Interviewer: A phenylalanine sits on a helix at this site, near a cysteine-bearing loop. What is the protein?

Designer: A 2Fe-2S ferredoxin-type domain-containing protein from Pseudomonadota. All structures and binding effects here are model predictions, and experiments might disagree.

Interviewer: The target is: MRSPPVADDNTAFTVKLAQSGQSIEVPAGGTILFSLLEAGIEVPFSCGHGICGTCETEVVEGRPDHRDFILTDEEKAENKTIMICCSRSRTDKLVLDI

The starting antibody Fv is: VH: QVQLVQSGAEVKKPGASVKVSCKASGYTFTKFGIHWVRQAPGQGLEWMGWINTNSGDTNFAQIFQGRVTLTRDTSISTAYMDLNRLKSDDTAVYYCARGPLASGLYPLLLLSVWGAGTTVTVSS VL: DIQMTQSPSSLSASVGDRVTITCQASQDLIIGVNWYQQQPGKAPKLLIYDTIYYYTGVPSRFSGSGSGTDFTFTISSLQPEDIGTYYCQQGYDGMTFGGGTKLEIK

Predicted starting complex, target first:
Amino acid sequence: MRSPPVADDNTAFTVKLAQSGQSIEVPAGGTILFSLLEAGIEVPFSCGHGICGTCETEVVEGRPDHRDFILTDEEKAENKTIMICCSRSRTDKLVLDI
Amino acid sequence: QVQLVQSGAEVKKPGASVKVSCKASGYTFTKFGIHWVRQAPGQGLEWMGWINTNSGDTNFAQIFQGRVTLTRDTSISTAYMDLNRLKSDDTAVYYCARGPLASGLYPLLLLSVWGAGTTVTVSS
Amino acid sequence: DIQMTQSPSSLSASVGDRVTITCQASQDLIIGVNWYQQQPGKAPKLLIYDTIYYYTGVPSRFSGSGSGTDFTFTISSLQPEDIGTYYCQQGYDGMTFGGGTKLEIK
Repeated sequence: MRSPPVADDNTAFTVKLAQSGQSIEVPAGGTILFSLLEAGIEVPFSCGHGICGTCETEVVEGRPDHRDFILTDEEKAENKTIMICCSRSRTDKLVLDI
Repeated sequence: QVQLVQSGAEVKKPGASVKVSCKASGYTFTKFGIHWVRQAPGQGLEWMGWINTNSGDTNFAQIFQGRVTLTRDTSISTAYMDLNRLKSDDTAVYYCARGPLASGLYPLLLLSVWGAGTTVTVSS
Repeated sequence: DIQMTQSPSSLSASVGDRVTITCQASQDLIIGVNWYQQQPGKAPKLLIYDTIYYYTGVPSRFSGSGSGTDFTFTISSLQPEDIGTYYCQQGYDGMTFGGGTKLEIK
């Protein structure tokens, strides 16, 4: 069981899709995953809660705010991938290899 | 603007069939799934099934297996729900609703946009 | 099939009251629940998804919490426009709605 997210201090940010060039806004109260799905972007997912790794996505630019239970502390520090179902961004913009 | 426009009310006799249409606009039809949910008078919401509008793949609630058929016509951005062998307890409002395009994996998730509903009355 | 047991089935409260609605799943939900509002004569609309997240335009007085089998929806300060019926929904295995909670203003 993943721990509940702490949502009170979340801020909105932009996700740019590296392959298409499209920009998607992620509201403070939402997730990357659902923001992409509502924009019609096909992404892999299964659990939706950061416990299975299916939503792991490469980060091209920006720094994730990691909230998953899959990546090790070392992997999180590398900022090479992100679990889009639960994680957010420390930077105003996050570029994903999608 | 994103919307789902449903066909008009239907009155049917027991044993008949009904076909309800759901026309999408304001978005790319094949990028989202369409679900069907019904609501009997004074009752709650009952999921019937969904269709992947891109592939045509479907899945149904067990109680509707064999009675419901879901189809779509991508050229006119329209989904259809056919319910056959109607009974009086099929009297309900039938909603179409938009959800994420399912990849064939769990979960089916959520229903972000809803049609206004189609009243189907089944009476002798 | 995953059953969703929602309570209470109805409630009446005053403007400004804190309102709590609960939903219990018949088995652990690895993903959370969604919450919908249905005003009289209208289609349902999505308010909260994956237990705690807000759909576009949803006021902050609405919130959700919970995990596993036990989920809660809260209105922190009831407003007149919040009347209607509220449904929880799981989409983990098939799709199942709770029985609904009809909310009225005293």

How do we name residues?

Designer: Numbering runs sequentially along each chain. Binder residues are labelled heavy-chain or light-chain; the others, like that phenylalanine, F34, are the target's. Each step modifies the parent, the best design so far.

Interviewer: We begin with heavy-chain L to S at position 105 and P to F at 107. Both old residues graze F45.

Designer: The pair is computed to be strongly unfavorable, with no reliable binding pose. Such faint contacts don't explain it.

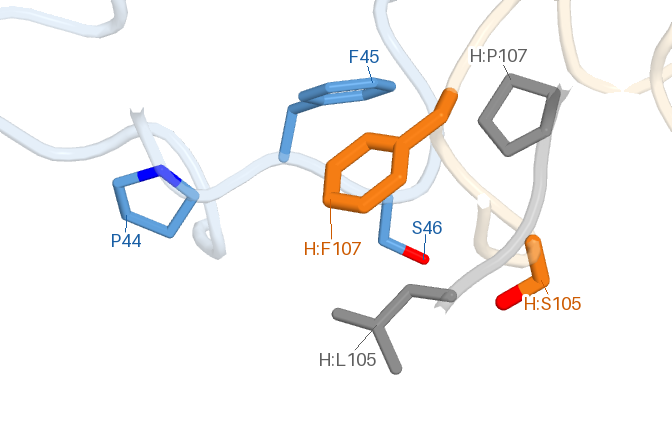
Heavy-chain substitutions at 105 and 107 near target F45, overlaid on the parent's pose, with old side chains gray, new ones orange and target residues blue. Here and below, any dashes link polar atoms that lie close in one sampled model; only those that persist from model to model count as bonds in the text.

Interviewer: What about heavy-chain F to L at position 32 and L to R at 110? The first rests against E38 and G40, the second against F34.

Designer: The modelled interaction gets much weaker, and the pose becomes uncertain. Arginine may suit F34's greasy ring poorly.

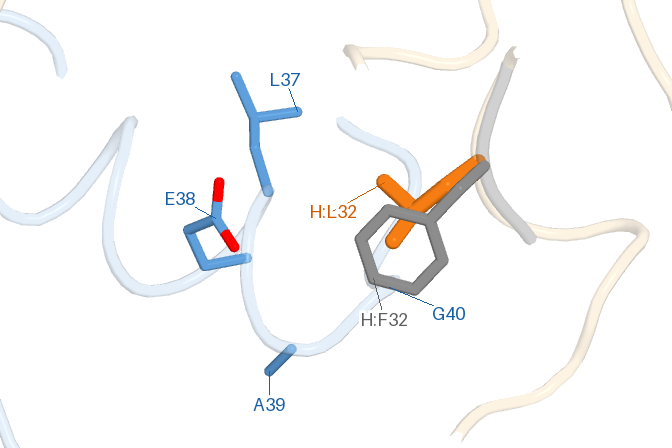
Heavy-chain F to L at 32 near target E38 and G40, overlaid on the parent's pose.

Interviewer: Next come heavy-chain F to R at position 32, beside E38 and G40, heavy-chain Y to N at 106, brushing F45 and S46, and light-chain Y to F at 53, against G30 and T31.

Designer: That is predicted to be very damaging. No dependable pose emerges, so the cause stays open.

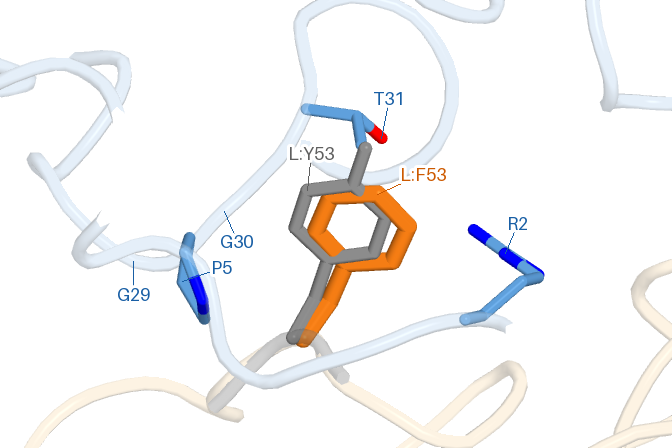
Light-chain Y to F at 53 near target G30 and T31.

Interviewer: Heavy-chain R98 forms a salt bridge with E38, and light-chain I52 skims P5. Suppose heavy-chain R to M at position 98 and light-chain I to M at 52?

Designer: The modelled interaction weakens sharply and the docking is unresolved. Methionine cannot balance E38's charge, a likely cost.

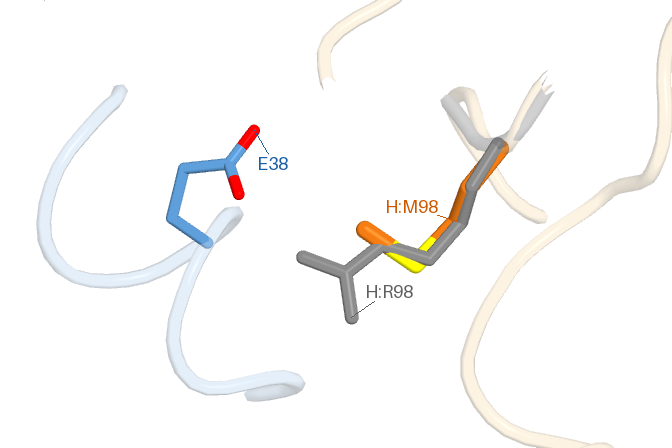
Heavy-chain R to M at 98 near target E38, overlaid on the parent's pose.

Interviewer: And heavy-chain F to I at position 32, against E38 and G40, with P to F at 107, grazing F45?

Designer: This is computed to be favorable and becomes the parent. Heavy-chain I32 touches G40, while heavy-chain F107 finds no consistent partner. Heavy-chain R98 gains a hydrogen bond to E38's backbone, and light-chain Y54 reaches P5. Perhaps the smaller isoleucine lets the arginine settle closer.

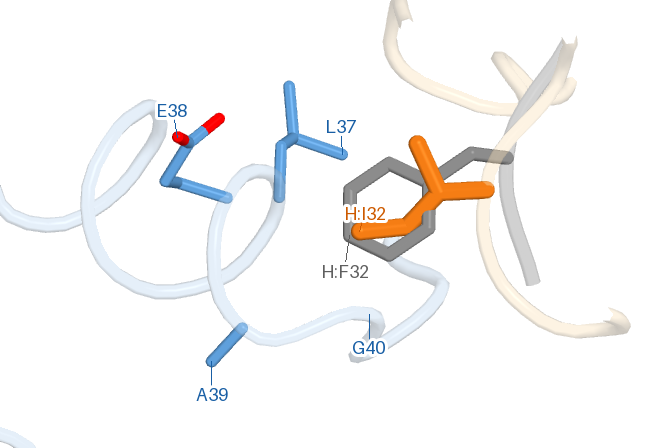
Heavy-chain F to I at 32 near target E38 and G40.

Interviewer: Now heavy-chain L to W at position 109, which lacks regular contact, heavy-chain S to A at 112, hydrogen-bonded to E38, and light-chain I to L at 31, skimming C47 and H49?

Designer: They are predicted to be severely damaging, leaving no trustworthy pose. Alanine has no hydroxyl for E38, and tryptophan may crowd the loop.

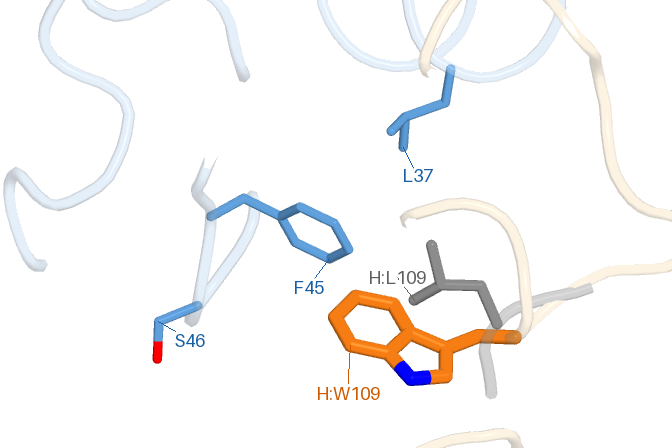
Heavy-chain L to W at 109 with target L37, F45 and S46, overlaid on the parent's pose.

Interviewer: How about heavy-chain I to F at position 32, touching G40, and light-chain I to S at 31, skimming C47 and H49?

Designer: The modelled interaction gets weaker. The phenylalanine meets E38 and G40, and the serine just brushes H49. Heavy-chain R98 loses its backbone bond to E38, suggesting the ring gets in its way.

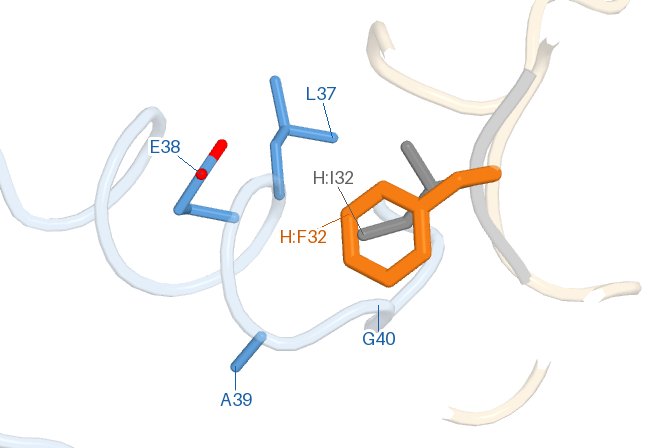
Heavy-chain I to F at 32 near target E38 and G40.

Interviewer: Light-chain I30 hydrogen-bonds to H49 through its backbone, and light-chain Y55 lies against F34 and hydrogen-bonds to E38. What of I to N at position 30 and Y to L at 55?

Designer: They are computed to be highly unfavorable, with no settled pose. Leucine lacks both ring and hydroxyl, which plausibly matters.

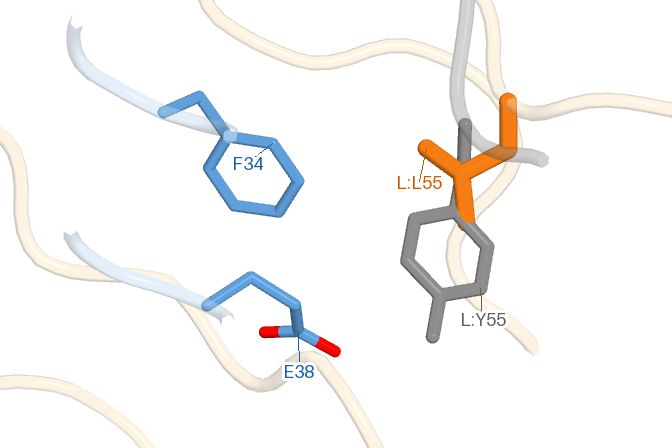
Light-chain Y to L at 55 near target F34 and E38, overlaid on the parent's pose.

Interviewer: Take heavy-chain R to Y at position 98, bonded to E38, with light-chain I to D at 52, against R2 and P5, and light-chain Y to M at 53, against G30 and T31.

Designer: The modelled interaction gets far weaker, and placement is unreliable. The lost salt bridge is again a suspect.

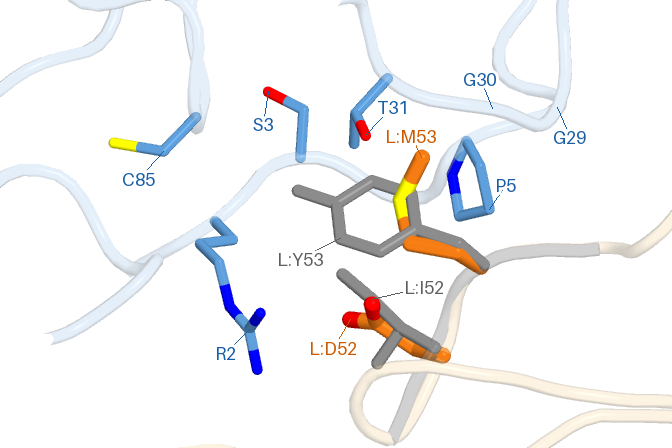
Light-chain substitutions at 52 and 53 near target R2, P5, G30 and T31, overlaid on the parent's pose.

Interviewer: Then heavy-chain L to S at position 105 and L to V at 111, neither in steady contact, plus light-chain D to E at 50, which bonds to R2 and H49?

Designer: The set is predicted to be advantageous and is carried forward. Light-chain E50 keeps the R2 salt bridge but drops the hydrogen bonds to R2 and H49. The new heavy-chain residues make no lasting contact, and heavy-chain Y106 leaves S46. These contacts don't explain the gain.

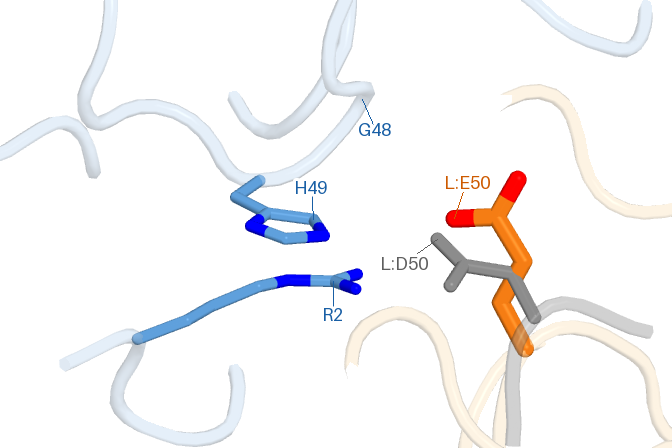
Light-chain D to E at 50 near target R2 and H49.

Interviewer: What about heavy-chain R to K at position 98, bonded to E38, and light-chain I to K at 30, now without a regular partner?

Designer: The pair is computed to be unfavorable. Heavy-chain K98 keeps the salt bridge but not the backbone bond, and light-chain K30 engages nothing consistently. Light-chain Y53 gains G30, while light-chain T56 loses P27. Arginine's branched tip probably grips E38 better than lysine's amine.

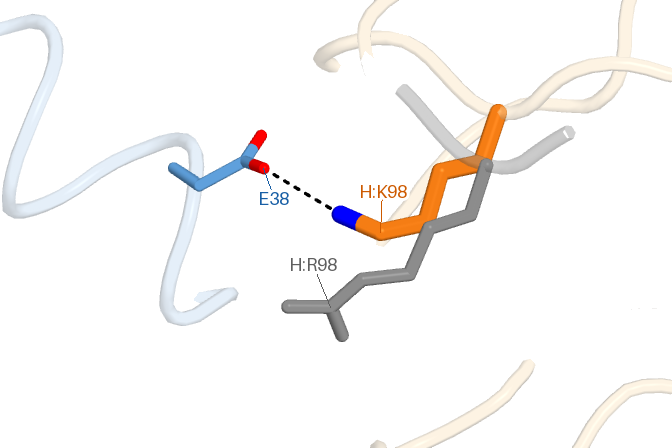
Heavy-chain R to K at 98 near target E38.

Interviewer: Consider heavy-chain I to F at position 32, touching G40, light-chain E to D at 50, paired with R2, and light-chain Y to F at 54, lying on G29 with a backbone-to-backbone hydrogen bond.

Designer: The modelled interaction weakens greatly, without a credible pose. Two substitutions undo parts of earlier favorable steps, which may contribute.

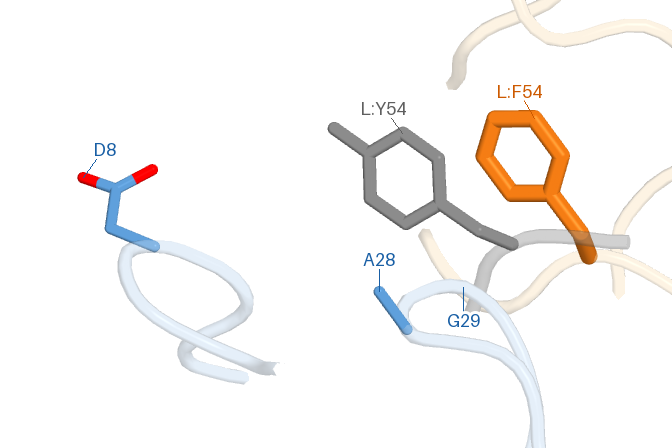
Light-chain Y to F at 54 near target A28 and G29.

Interviewer: And heavy-chain R to Y at position 98, bonded to E38, heavy-chain F to G at 107, without steady contact, and light-chain Y to E at 49, which touches F34 and hydrogen-bonds to T31's backbone?

Designer: This is predicted to be heavily damaging, and the pose is undetermined. It removes E38's charged partner and puts an acid by F34; either could hurt.

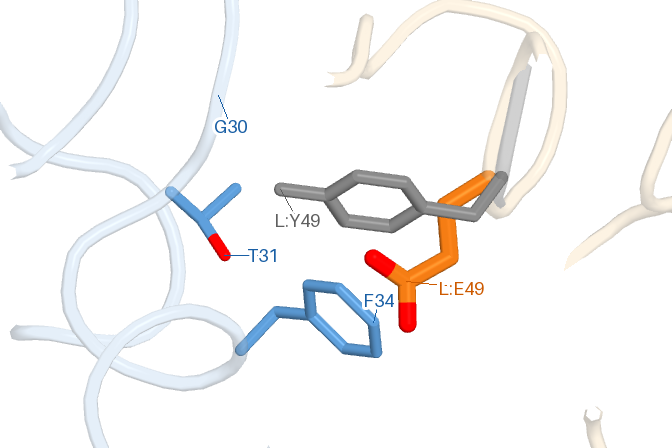
Light-chain Y to E at 49 near target T31 and F34, overlaid on the parent's pose.

Interviewer: Next are heavy-chain T to S at position 53, heavy-chain L to R at 109 and light-chain I to S at 31. None holds a steady contact.

Designer: The modelled interaction gets stronger, making this the parent. Only light-chain S31 reaches the target, brushing H49. Polar side chains may suit these spots, but the contacts offer no explanation.

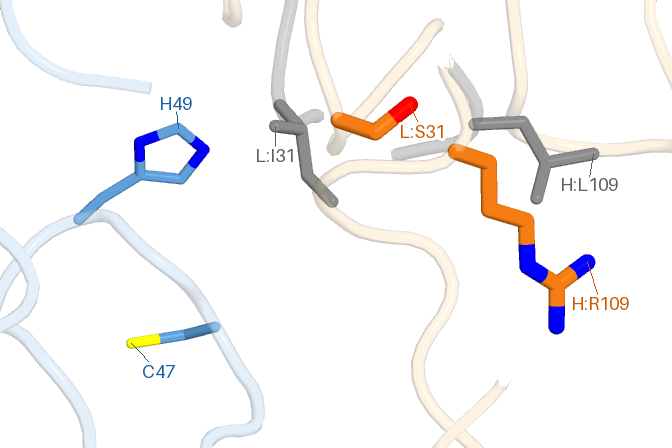
Light-chain I to S at 31 and heavy-chain L to R at 109, with target C47 and H49.

Interviewer: What about heavy-chain I to Y at position 32, now against E38, heavy-chain S to G at 103, grazing F45, and light-chain I to R at 52, now without stable contact?

Designer: Together they are computed to be unfavorable. The tyrosine hydrogen-bonds to the backbone of L37, E38 and G40; the other two hold no contact. Meanwhile heavy-chain R98 loses its backbone bond, heavy-chain P100 loses L37, and light-chain T56 loses P27. The ring seems to gain contacts at its neighbors' expense.

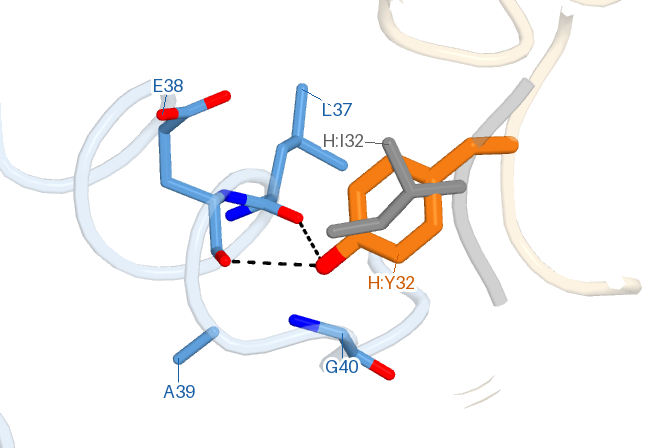
Heavy-chain I to Y at 32 near target L37, E38 and G40.

Interviewer: In the light chain, take Y to H at position 49, on T31 and F34, Y to F at 54, on G29, and T to A at 56, on P27.

Designer: These are predicted to be tolerated, about level with the parent, which stays. Histidine touches T31 and F34 without tyrosine's hydrogen bonds, and the other contacts persist. A backbone bond to G29 needs no hydroxyl, likely why phenylalanine serves.

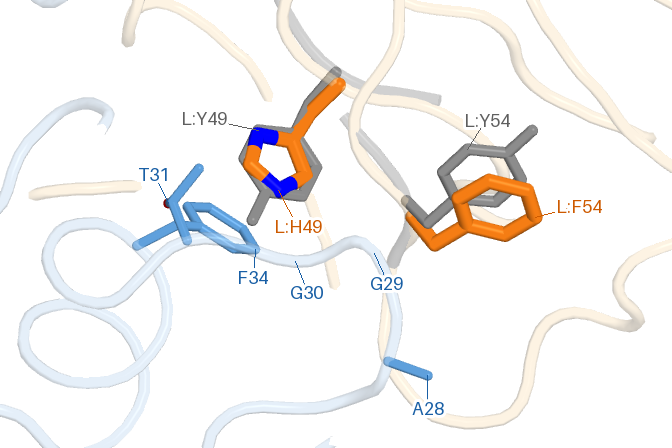
Light-chain substitutions at 49 and 54 near target G29, T31 and F34.

Interviewer: And heavy-chain P to S at position 100, against F34 and L37, light-chain S to E at 31, brushing H49, and light-chain Y to I at 49, on T31 and F34?

Designer: The modelled interaction gets much weaker, with no convincing pose. Losing two rings beside F34 is a plausible cause.

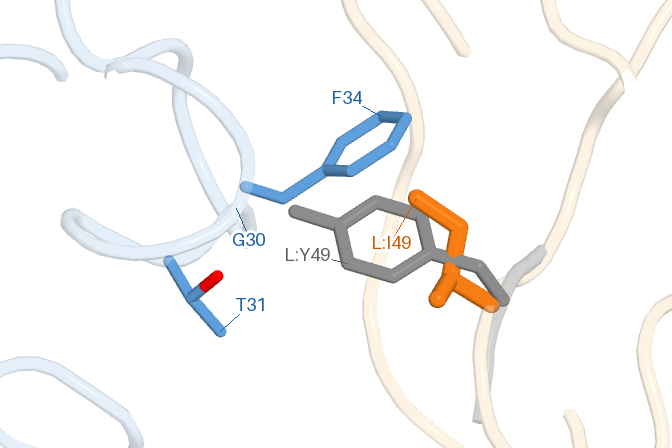
Light-chain Y to I at 49 near target T31 and F34, overlaid on the parent's pose.

Interviewer: What of light-chain Y to F at position 49, on T31 and F34, Y to Q at 53, on T31, and Y to D at 54, on G29?

Designer: They are computed to be deeply unfavorable, and the pose is doubtful. Stripping the aromatic cover from G29 and T31 may be responsible.

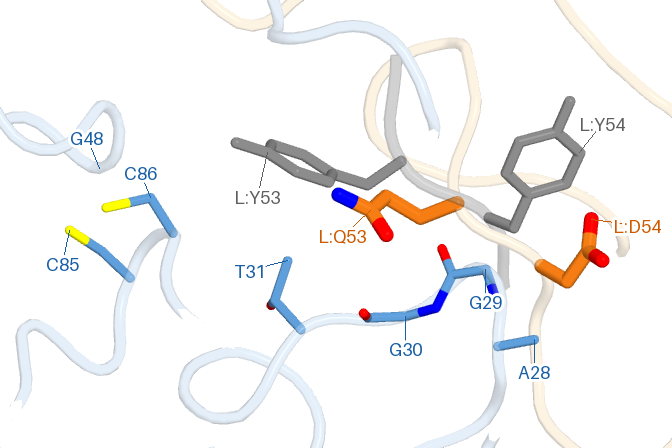
Light-chain substitutions at 53 and 54 near target G29, G30 and T31.

Interviewer: Which design comes out best?

Designer: The parent from step fourteen: VH: QVQLVQSGAEVKKPGASVKVSCKASGYTFTKIGIHWVRQAPGQGLEWMGWINSNSGDTNFAQIFQGRVTLTRDTSISTAYMDLNRLKSDDTAVYYCARGPLASGSYFLRLVSVWGAGTTVTVSS VL: DIQMTQSPSSLSASVGDRVTITCQASQDLISGVNWYQQQPGKAPKLLIYETIYYYTGVPSRFSGSGSGTDFTFTISSLQPEDIGTYYCQQGYDGMTFGGGTKLEIK

It carries heavy-chain I32, S53, S105, F107, R109 and V111, with light-chain S31 and E50. It is predicted to be far better than the start, with moderate confidence in the interface. In this final model, heavy-chain S105 and F107 do reach the loop around F45.

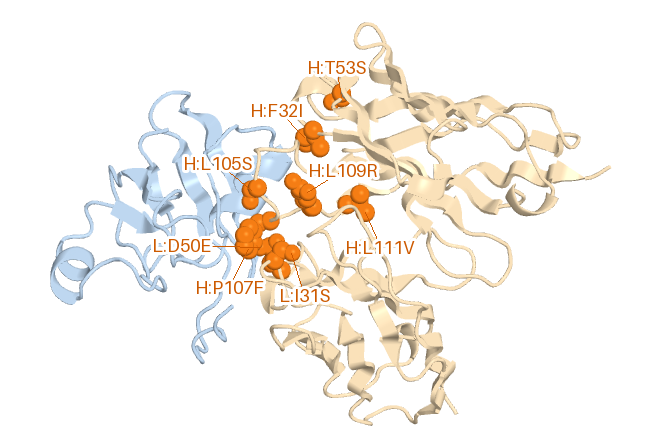
The final complex, target pale blue and binder pale orange, with substituted side chains as orange spheres.

Interviewer: So what does this target want?

Designer: Substitutions came in groups, so individual roles are inferred. The predictions favor surrounding E38 with heavy-chain R98 and the hydroxyls of heavy-chain S112 and light-chain Y55. They favor nonpolar cover for F34 from heavy-chain P100, L108 and L110, plus rings at light-chain 49 and 55. Along G29 to T31, they favor aromatics at light-chain 53 and 54, with the hydroxyl at 54 apparently optional. They disfavor replacing heavy-chain R98, even with lysine, placing new charges against F34, and swapping heavy-chain I32 for an aromatic ring.